# Editing a nanobody against a DUF306 domain-containing protein

The surface this nanobody covers, on a DUF306 domain-containing protein from Pseudomonadota, consists of strands, adjoining loops and one side of a helix. It mixes nonpolar patches with charged side chains.

Target sequence: MAAAPDPAVLGAWRIEQARSEPLLDRSAARVDFGPDGQLAGNGSCNTLRGRYTLSGNTLKIGPIVTTRMACATPTMEQEDRVLTALERAATARVPPHGFLTLADADGAVLLRASRIGAKP

Starting nanobody: QLQLVESGGGLVQAGGSLRLSCTASGSFRVMGWFRQGPGKEREFVAVINWDRDSTYYVDSVKGRFTISRDNAKNTLYLQMNSLKSEDTAVYYCAADLGGIIGRSDYWGKGTRVTVSS

Predicted structure:
């Protein structure tokens, strides 16, 4: 039984960096953490949907389903980094400056994102 | 070589039930079902994680379909209840070695389900 998500993590986030690489300009990559444990977003080319749980800072994302569109090679490589980061994520933090940081089980940063819209 | 084999399709009256099976020749981290109706694109139906009951369903089947798996038999199931004519499709088993389904992953050949009114 999962606890309610940390309010700071809820909502929509524009993905700025994944697996040590900044994303291309005008990227569609985003992730939305819904209040009922639903995850939605775009990996850069393909939409994604799935489930997540968050207990304290401990994050588990999965399963993830994506669409199967093809885009230019740099966009597809970026998408692979985004999706891999989401799959490996083990912690989520929103520090005082408001950027979302996802890290793996060893504490290595996987993804950074900026909030879209009004803060919660 | 890793393979997925579906079975259990057939003809069923609207309101009826059918259970699909998909036997895998190896272990996958996620498995799921997609379907392709006549003249339509293949669409997502349901997905389940290998090591827990974490599932996700397309809205049109929630409450009617149940995905499950038997890890000892490497077999994925789809229990389809309250079937509607809109559920008529070829149902495909899909699987992935990672946690993401829907890309160029492993696919079965499909099993046909026809729901008559």
């Amino acid at each position: 039984m999962a606890a309610a998500p940390d309010p700071a993590v809820l909502g929509a986030w524009r993905i700025e960096q994944a697996r040590s690489e900044p994303l291309l300009d005008r990227s569609a990559a985003r992730v939305d953490f819904g209040p009922d444990g639903q995850l939605a977003g775009n990996g850069s080319c393909n939409t994604l949907r799935g489930r997540y749980t968050l207990s304290g800072n401990t994050l588990k994302i999965g399963p993830i389903v994506t669409t199967r569109m093809a885009c230019a090679t740099p966009t597809m490589e970026q998408e692979d980094r985004v999706l891999t980061a989401l799959e490996r994520a083990a912690t989520a933090r929103v520090p005082p400056h408001g950027f979302l940081t996802l890290a793996d089980a060893d504490g290595a940063v996987l993804l950074r994102a900026s909030r879209i819209g009004a803060k919660p | 070589q890793l393979q997925l084999v579906e079975s259990g399709g057939g003809l069923v009256q609207a309101g009826g039930s059918l259970r699909l099976s998909c036997t895998a020749s190896g272990s996958f981290r996620v498995m799921g079902w997609f379907r392709q109706g006549p003249g339509k694109e293949r669409e997502f139906v349901a997905v389940i994680n290998w090591d827990r009951d974490s599932t996700y369903y397309v809205d049109s089947v929630k409450g009617r379909f149940t995905i499950s798996r038997d890890n000892a038999k490497n077999t994925l199931y789809l229990q389809m209840n309250s079937l509607k004519s809109e559920d008529t499709a070829v149902y495909y088993c899909a699987a992935d070695l990672g946690g993401i389904i829907g890309r160029s992953d492993y696919w079965g050949k499909g099993t046909r389900v026809t729901v008559s009114s």

All structures and binding effects here are computed predictions, with no experimental measurements behind them. Each candidate is made from, and compared with, the best design so far, called the template. Numbering runs sequentially along each chain, without an antibody scheme. Edited positions always belong to the nanobody.

## I100->L, G102->L and R103->D

With I100->L, G102->L and R103->D, the candidate is predicted to bind far worse and has no reliable placement. In the template, I100 rests against target I64 and L83, the G102 backbone hydrogen-bonds to target R68, and R103 forms a salt bridge with target D80. Aspartate could repel D80, but the edits' effects cannot be separated.

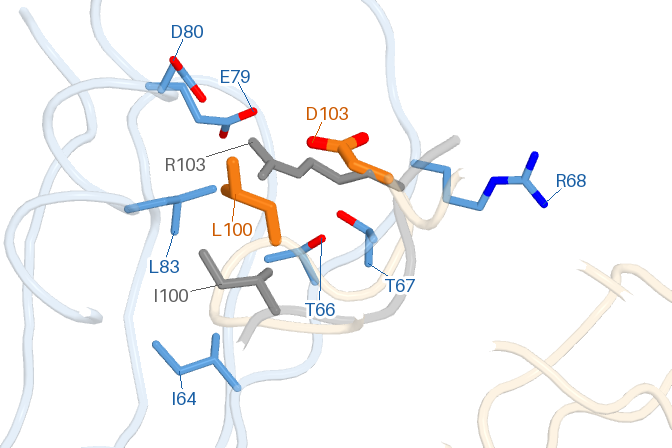
I100->L and R103->D are overlaid on the template pose near target I64, D80 and L83, with old side chains gray, new ones orange and target residues blue. Dashes in these pictures mark polar contacts in a single prediction; the description keeps to bonds found in a majority of the models.

## I100->W

I100->W alone makes predicted binding far worse. No dependable complex emerges, so we can only infer that the large indole ring overfills the space isoleucine occupies beside target I64 and L83.

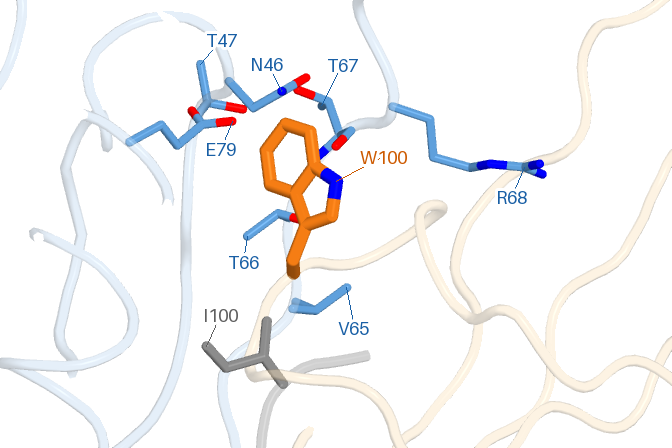
I100->W is overlaid on the template pose near target V65, T66 and R68.

## N49->W, T55->L and R103->W

Combining N49->W, T55->L and R103->W gives far worse predicted binding and an uncertain pose. The template's N49 lies against target P63, while T55 only grazes target R51. Crowding at P63 or losing the R103 salt bridge could contribute.

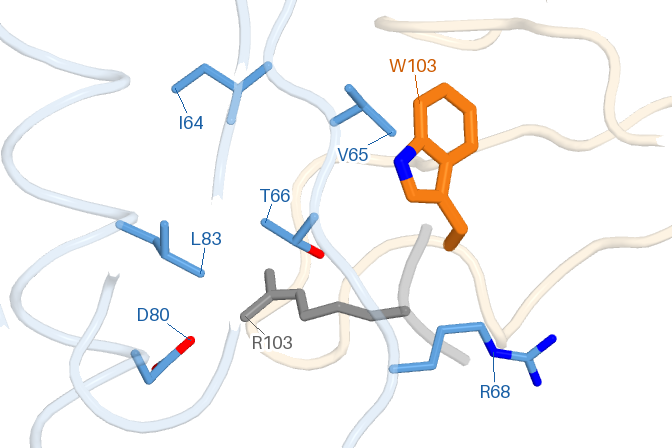
R103->W is overlaid on the template pose beside target D80 and L83.

## R29->L, N49->L and G102->Y

The candidate carrying R29->L, N49->L and G102->Y is predicted to bind far worse, with no trustworthy pose. Nanobody R29 has little contact to lose, so suspicion falls on N49, beside target P63, and on G102, since glycine permits backbone shapes that tyrosine disfavors.

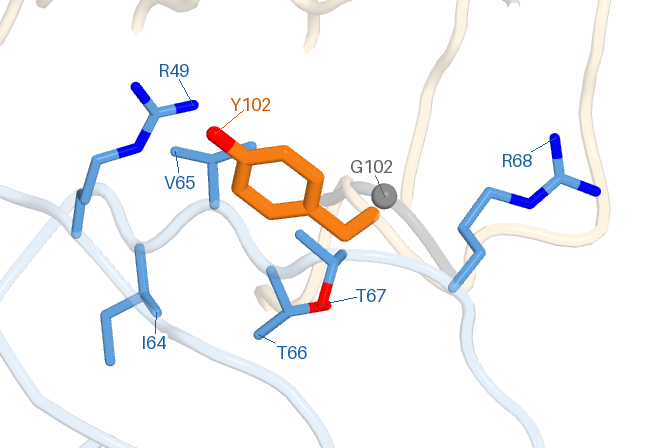
G102->Y is overlaid on the template pose near target T66 and R68.

## V30->T, S54->D and R103->Y

V30->T, S54->D and R103->Y leave predicted binding about the same, and the template stays. Position 30 remains marginal, and position 54 loses its hydrogen bond to the target G62 backbone. Y103 gives up the salt bridge but keeps contact with target L83, adding packing and a hydrogen bond with target E79. These gains may offset the losses.

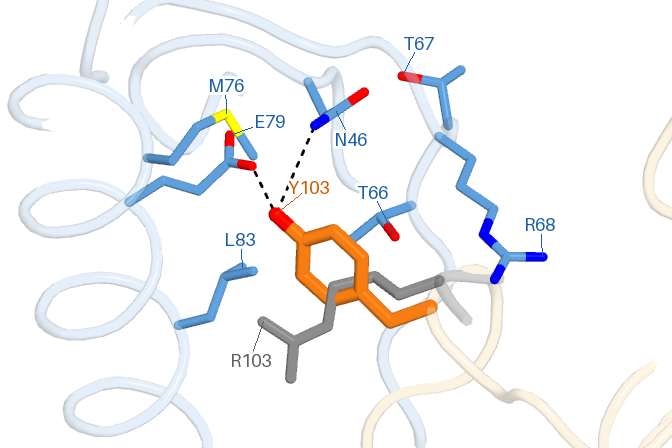
R103->Y is shown with target E79 and L83.

## R103->N

On its own, R103->N is predicted to bind far worse, leaving the pose unresolved. Asparagine is neutral and short, so it probably loses both the pairing with target D80 and the reach to L83 that arginine and tyrosine share.

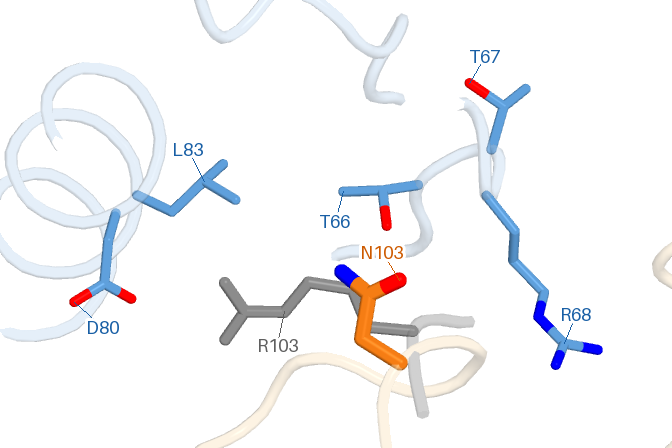
R103->N is overlaid on the template pose near target D80 and L83.

## I100->T

I100->T is predicted to bind better and becomes the template. Threonine keeps contact with target I64, trades L83 for T66, and hydrogen-bonds to target E87 through both side chain and backbone. Branched like isoleucine but carrying a hydroxyl, it seems suited to this boundary between nonpolar and acidic surface.

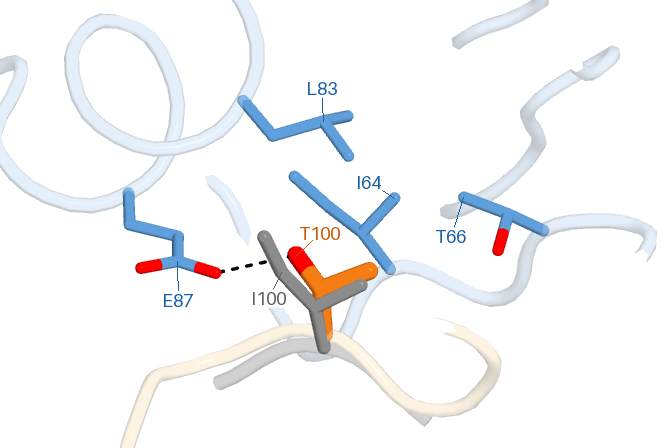
I100->T is shown among target I64, T66, L83 and E87.

## V47->A and R103->K

Predicted binding is far worse with V47->A and R103->K, and no reliable complex results. In the template, V47 covers target P63 and V65, while R103 pairs with target D80 and E87. Alanine may leave a gap, and lysine keeps the charge without arginine's broad hydrogen-bonding group.

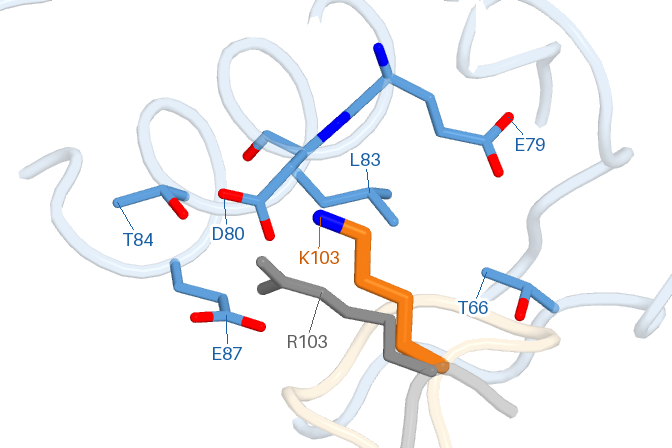
R103->K is overlaid on the template pose near target D80 and E87.

## G98->P, T100->V and R103->L

Together, G98->P, T100->V and R103->L give far worse predicted binding, without a dependable pose. Valine lacks the hydroxyl that bonds to target E87, leucine cannot form salt bridges, and proline restricts the loop backbone. Any of these could matter.

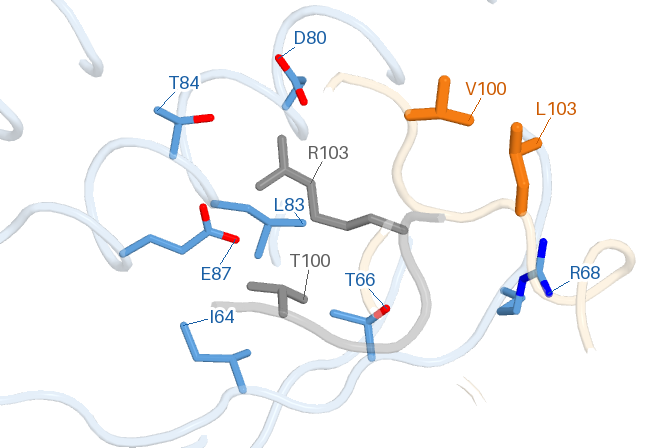
R103->L and T100->V are overlaid on the template pose near target D80, L83 and E87.

## V30->M and V47->E

After V30->M and V47->E, the nanobody is predicted to bind far worse and cannot be placed reliably. Its V30 only brushes target P63, but V47 sits on the nonpolar P63 and V65 patch, where burying a glutamate would probably be costly.

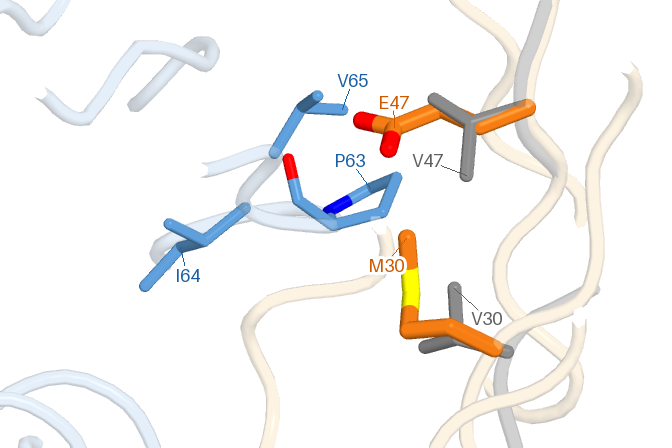
V47->E and V30->M are overlaid on the template pose beside target P63 and V65.

## R52->D, G99->A and T100->I

The candidate with R52->D, G99->A and T100->I is predicted to bind better, so all three carry forward. Where R52 had no stable contact, D52 forms a salt bridge with target K60. A99 keeps glycine's backbone bonds to target I64 and E87, and I100 again meets target I64 and L83. The salt bridge is a plausible source of the gain, though it is not tested alone.

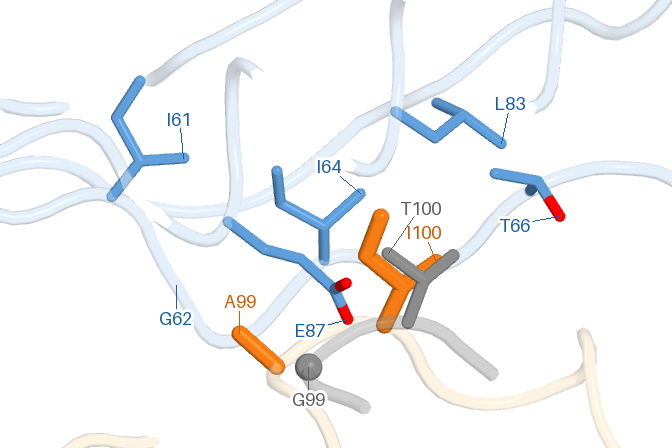
T100->I and G99->A are shown with target I64, L83 and E87.

## N49->D

N49->D improves predicted binding and joins the template. Aspartate lies against target P63 just as asparagine does. Elsewhere, nanobody R29 gains a hydrogen bond to the target I61 backbone while approaching the positive K60. An added negative charge of unchanged size may make this basic neighborhood more favorable.

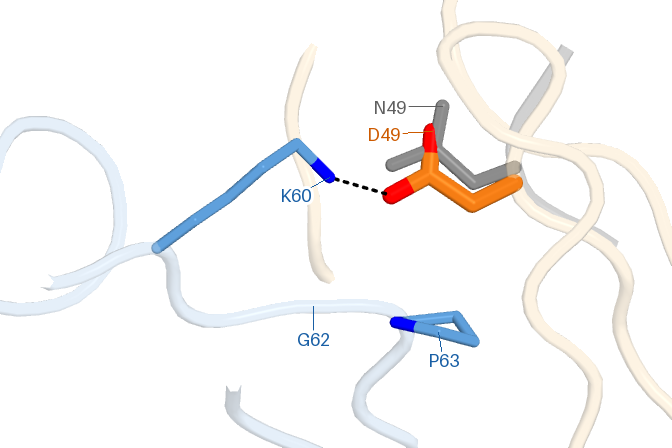
N49->D is shown beside target K60, G62 and P63.

## G98->K

With G98->K, predicted binding is essentially unchanged, and the edit is not kept. Glycine scarcely reaches the target, whereas lysine pairs with target D80, hydrogen-bonds to T84 and rests against E87. Among other shifts, however, nanobody R29 loses its bond to target I61, and I100 loses its packing against target I64. New contacts need not add up to a net gain.

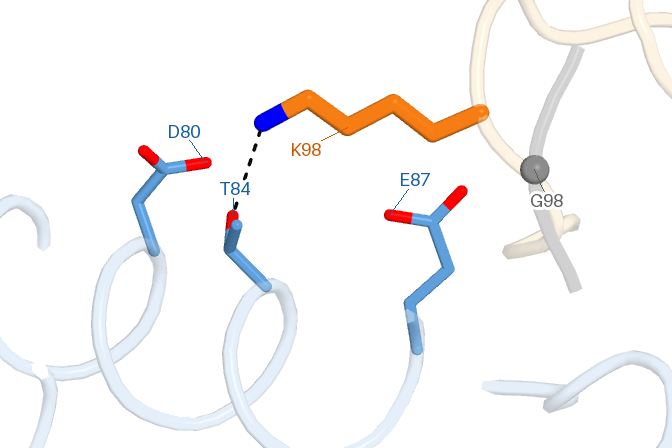
G98->K is shown with target D80, T84 and E87.

## I101->S, G102->Y and S104->Q

Far worse binding is predicted for I101->S, G102->Y and S104->Q, with no settled pose. The template's I101 makes backbone hydrogen bonds with target I64 and T66 and leans on V65, while S104 has no lasting contact. Serine could weaken that packing, and tyrosine could distort the neighboring backbone.

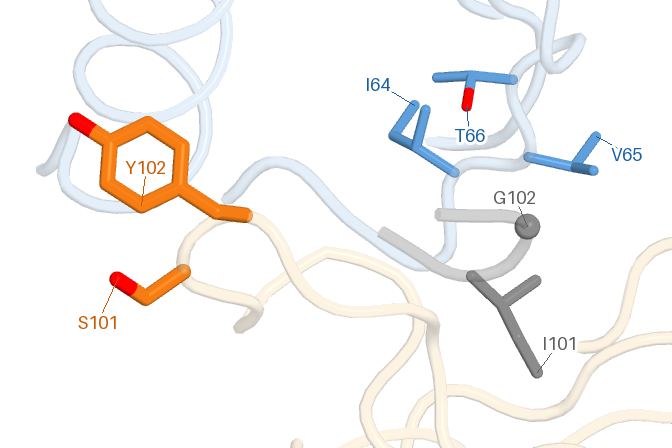
I101->S and G102->Y are overlaid on the template pose along target I64, V65 and T66.

## I101->P

I101->P is predicted to bind far worse and yields no reliable pose. Proline has no backbone amide hydrogen to donate and bends the chain, which probably breaks the strand-like pairing with target I64 and T66.

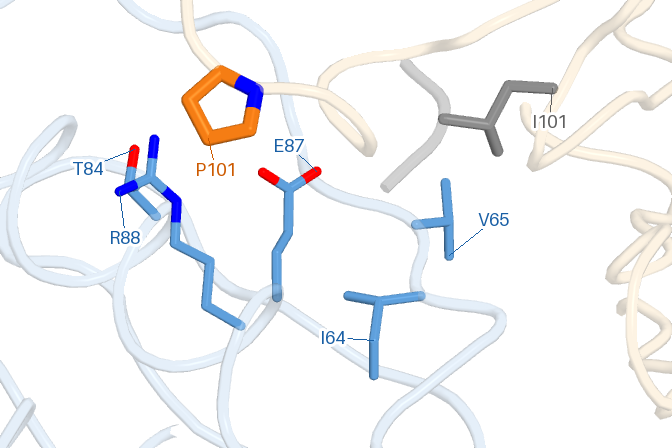
I101->P is overlaid on the template pose near target I64 and V65.

## D49->F

D49->F makes predicted binding far worse and the placement uncertain. A phenyl ring probably fits poorly where the small, polar aspartate meets target P63. This agrees with the earlier candidates carrying tryptophan or leucine here.

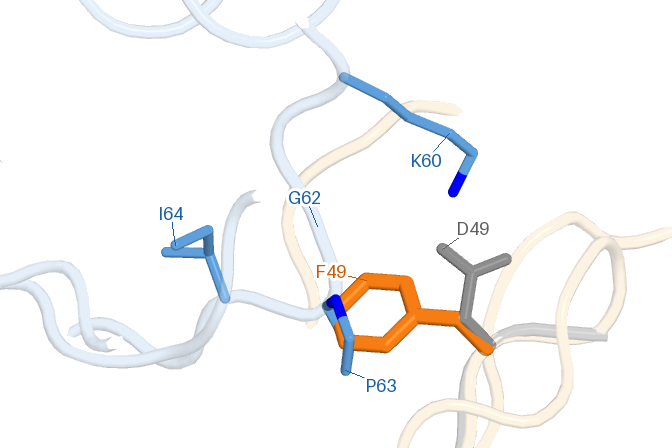
D49->F is overlaid on the template pose beside target K60 and P63.

## D52->Q, Y56->Q and R103->K

The combination of D52->Q, Y56->Q and R103->K is predicted to bind worse. Q52 still touches target K60 but loses the salt bridge. Q56 bonds to the target P63 backbone but gives up tyrosine's contacts with target R49 and V65, and K103 loses contact with target L83. The cost may be shared among these sites.

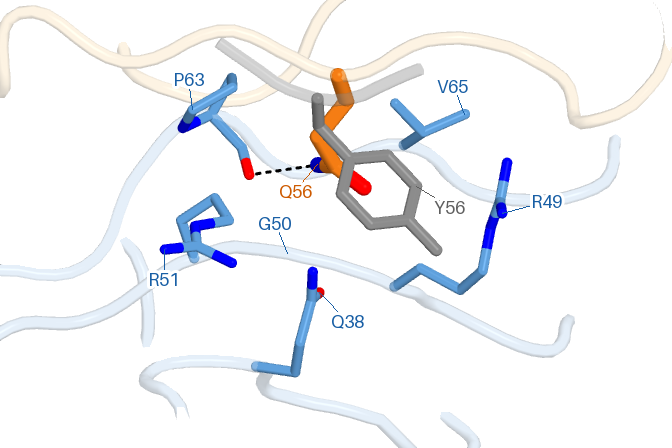
Y56->Q is shown with target R49, G50, R51, P63 and V65.

## I101->L and G102->E

Predicted binding worsens with I101->L and G102->E. L101 keeps the backbone bond to target I64 but loses the one to T66, along with packing against V65. E102 adds contacts along target V65, T66 and R68, apparently too little to compensate, and nanobody Y56 slips off target R51.

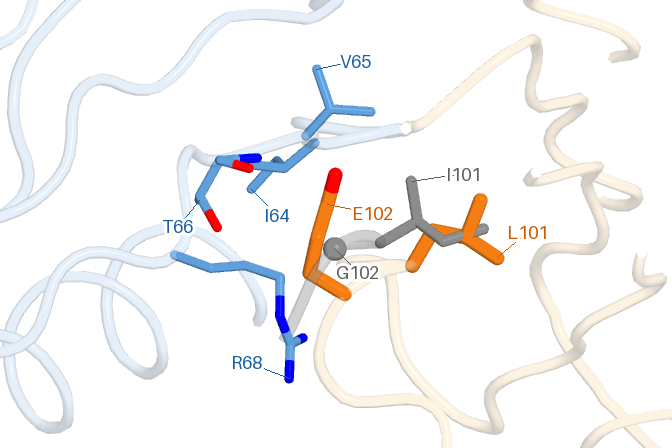
G102->E and I101->L are shown along target I64, V65, T66 and R68.

## F28->A and D96->S

With F28->A and D96->S, the candidate is predicted to bind better, and both edits are kept. Neither new residue makes a lasting target contact, but serine removes a negative charge near target E87. The I100 backbone now bonds to E87, and R103 bonds to target T84 and the D80 backbone, although Y56 and I101 lose contact with target V65. Relief of repulsion is a reasonable inference, but the contacts do not reveal what A28 contributes.

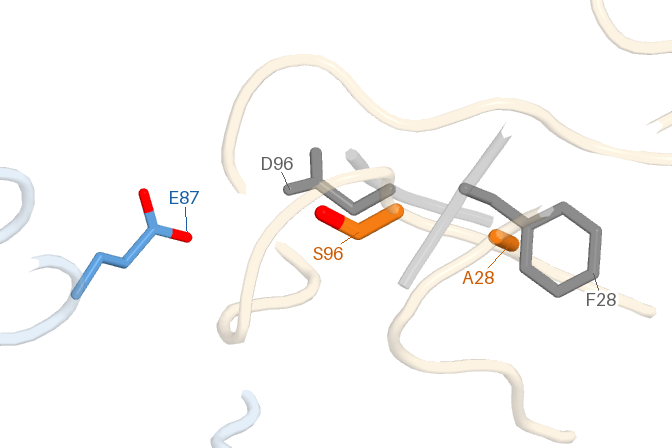
D96->S and F28->A are shown with target E87.

## The resulting nanobody

This last template is the best overall and is predicted to bind far better than the start, with a confidently modelled interface. It differs by F28->A, N49->D, R52->D, D96->S and G99->A.

Final sequence: QLQLVESGGGLVQAGGSLRLSCTASGSARVMGWFRQGPGKEREFVAVIDWDDDSTYYVDSVKGRFTISRDNAKNTLYLQMNSLKSEDTAVYYCAASLGAIIGRSDYWGKGTRVTVSS

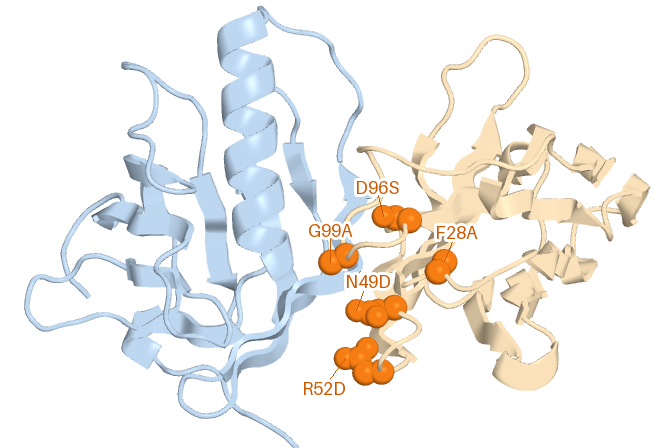
The whole complex shows the target in pale blue and the nanobody in pale orange, with side chains that differ from the start as orange spheres.

## What this target wants from a binder

The predictions favor a loop at nanobody positions 99 to 102 whose backbone bonds to target I64, T66, R68 and E87. Position 100 suits a compact, branched isoleucine or threonine. I101 and G102 are best retained, although G102 is only ever changed alongside other residues.

Against the target helix, they favor a long side chain at nanobody position 103. Arginine reaches target L83 while pairing with D80 and E87, and tyrosine appears tolerated in one combination.

Over the strands, the favored design covers target P63 and V65 with its nonpolar V30, F44 and V47, and lays its aromatic Y56 across target R49, G50 and R51. Its small, acidic D49 and D52 both pair with target K60.

The predictions argue most clearly against tryptophan at nanobody position 100, proline at 101, asparagine at 103 and phenylalanine at 49. Combined edits also suggest avoiding a smaller or charged residue at 47, and negative charge facing the acidic helix.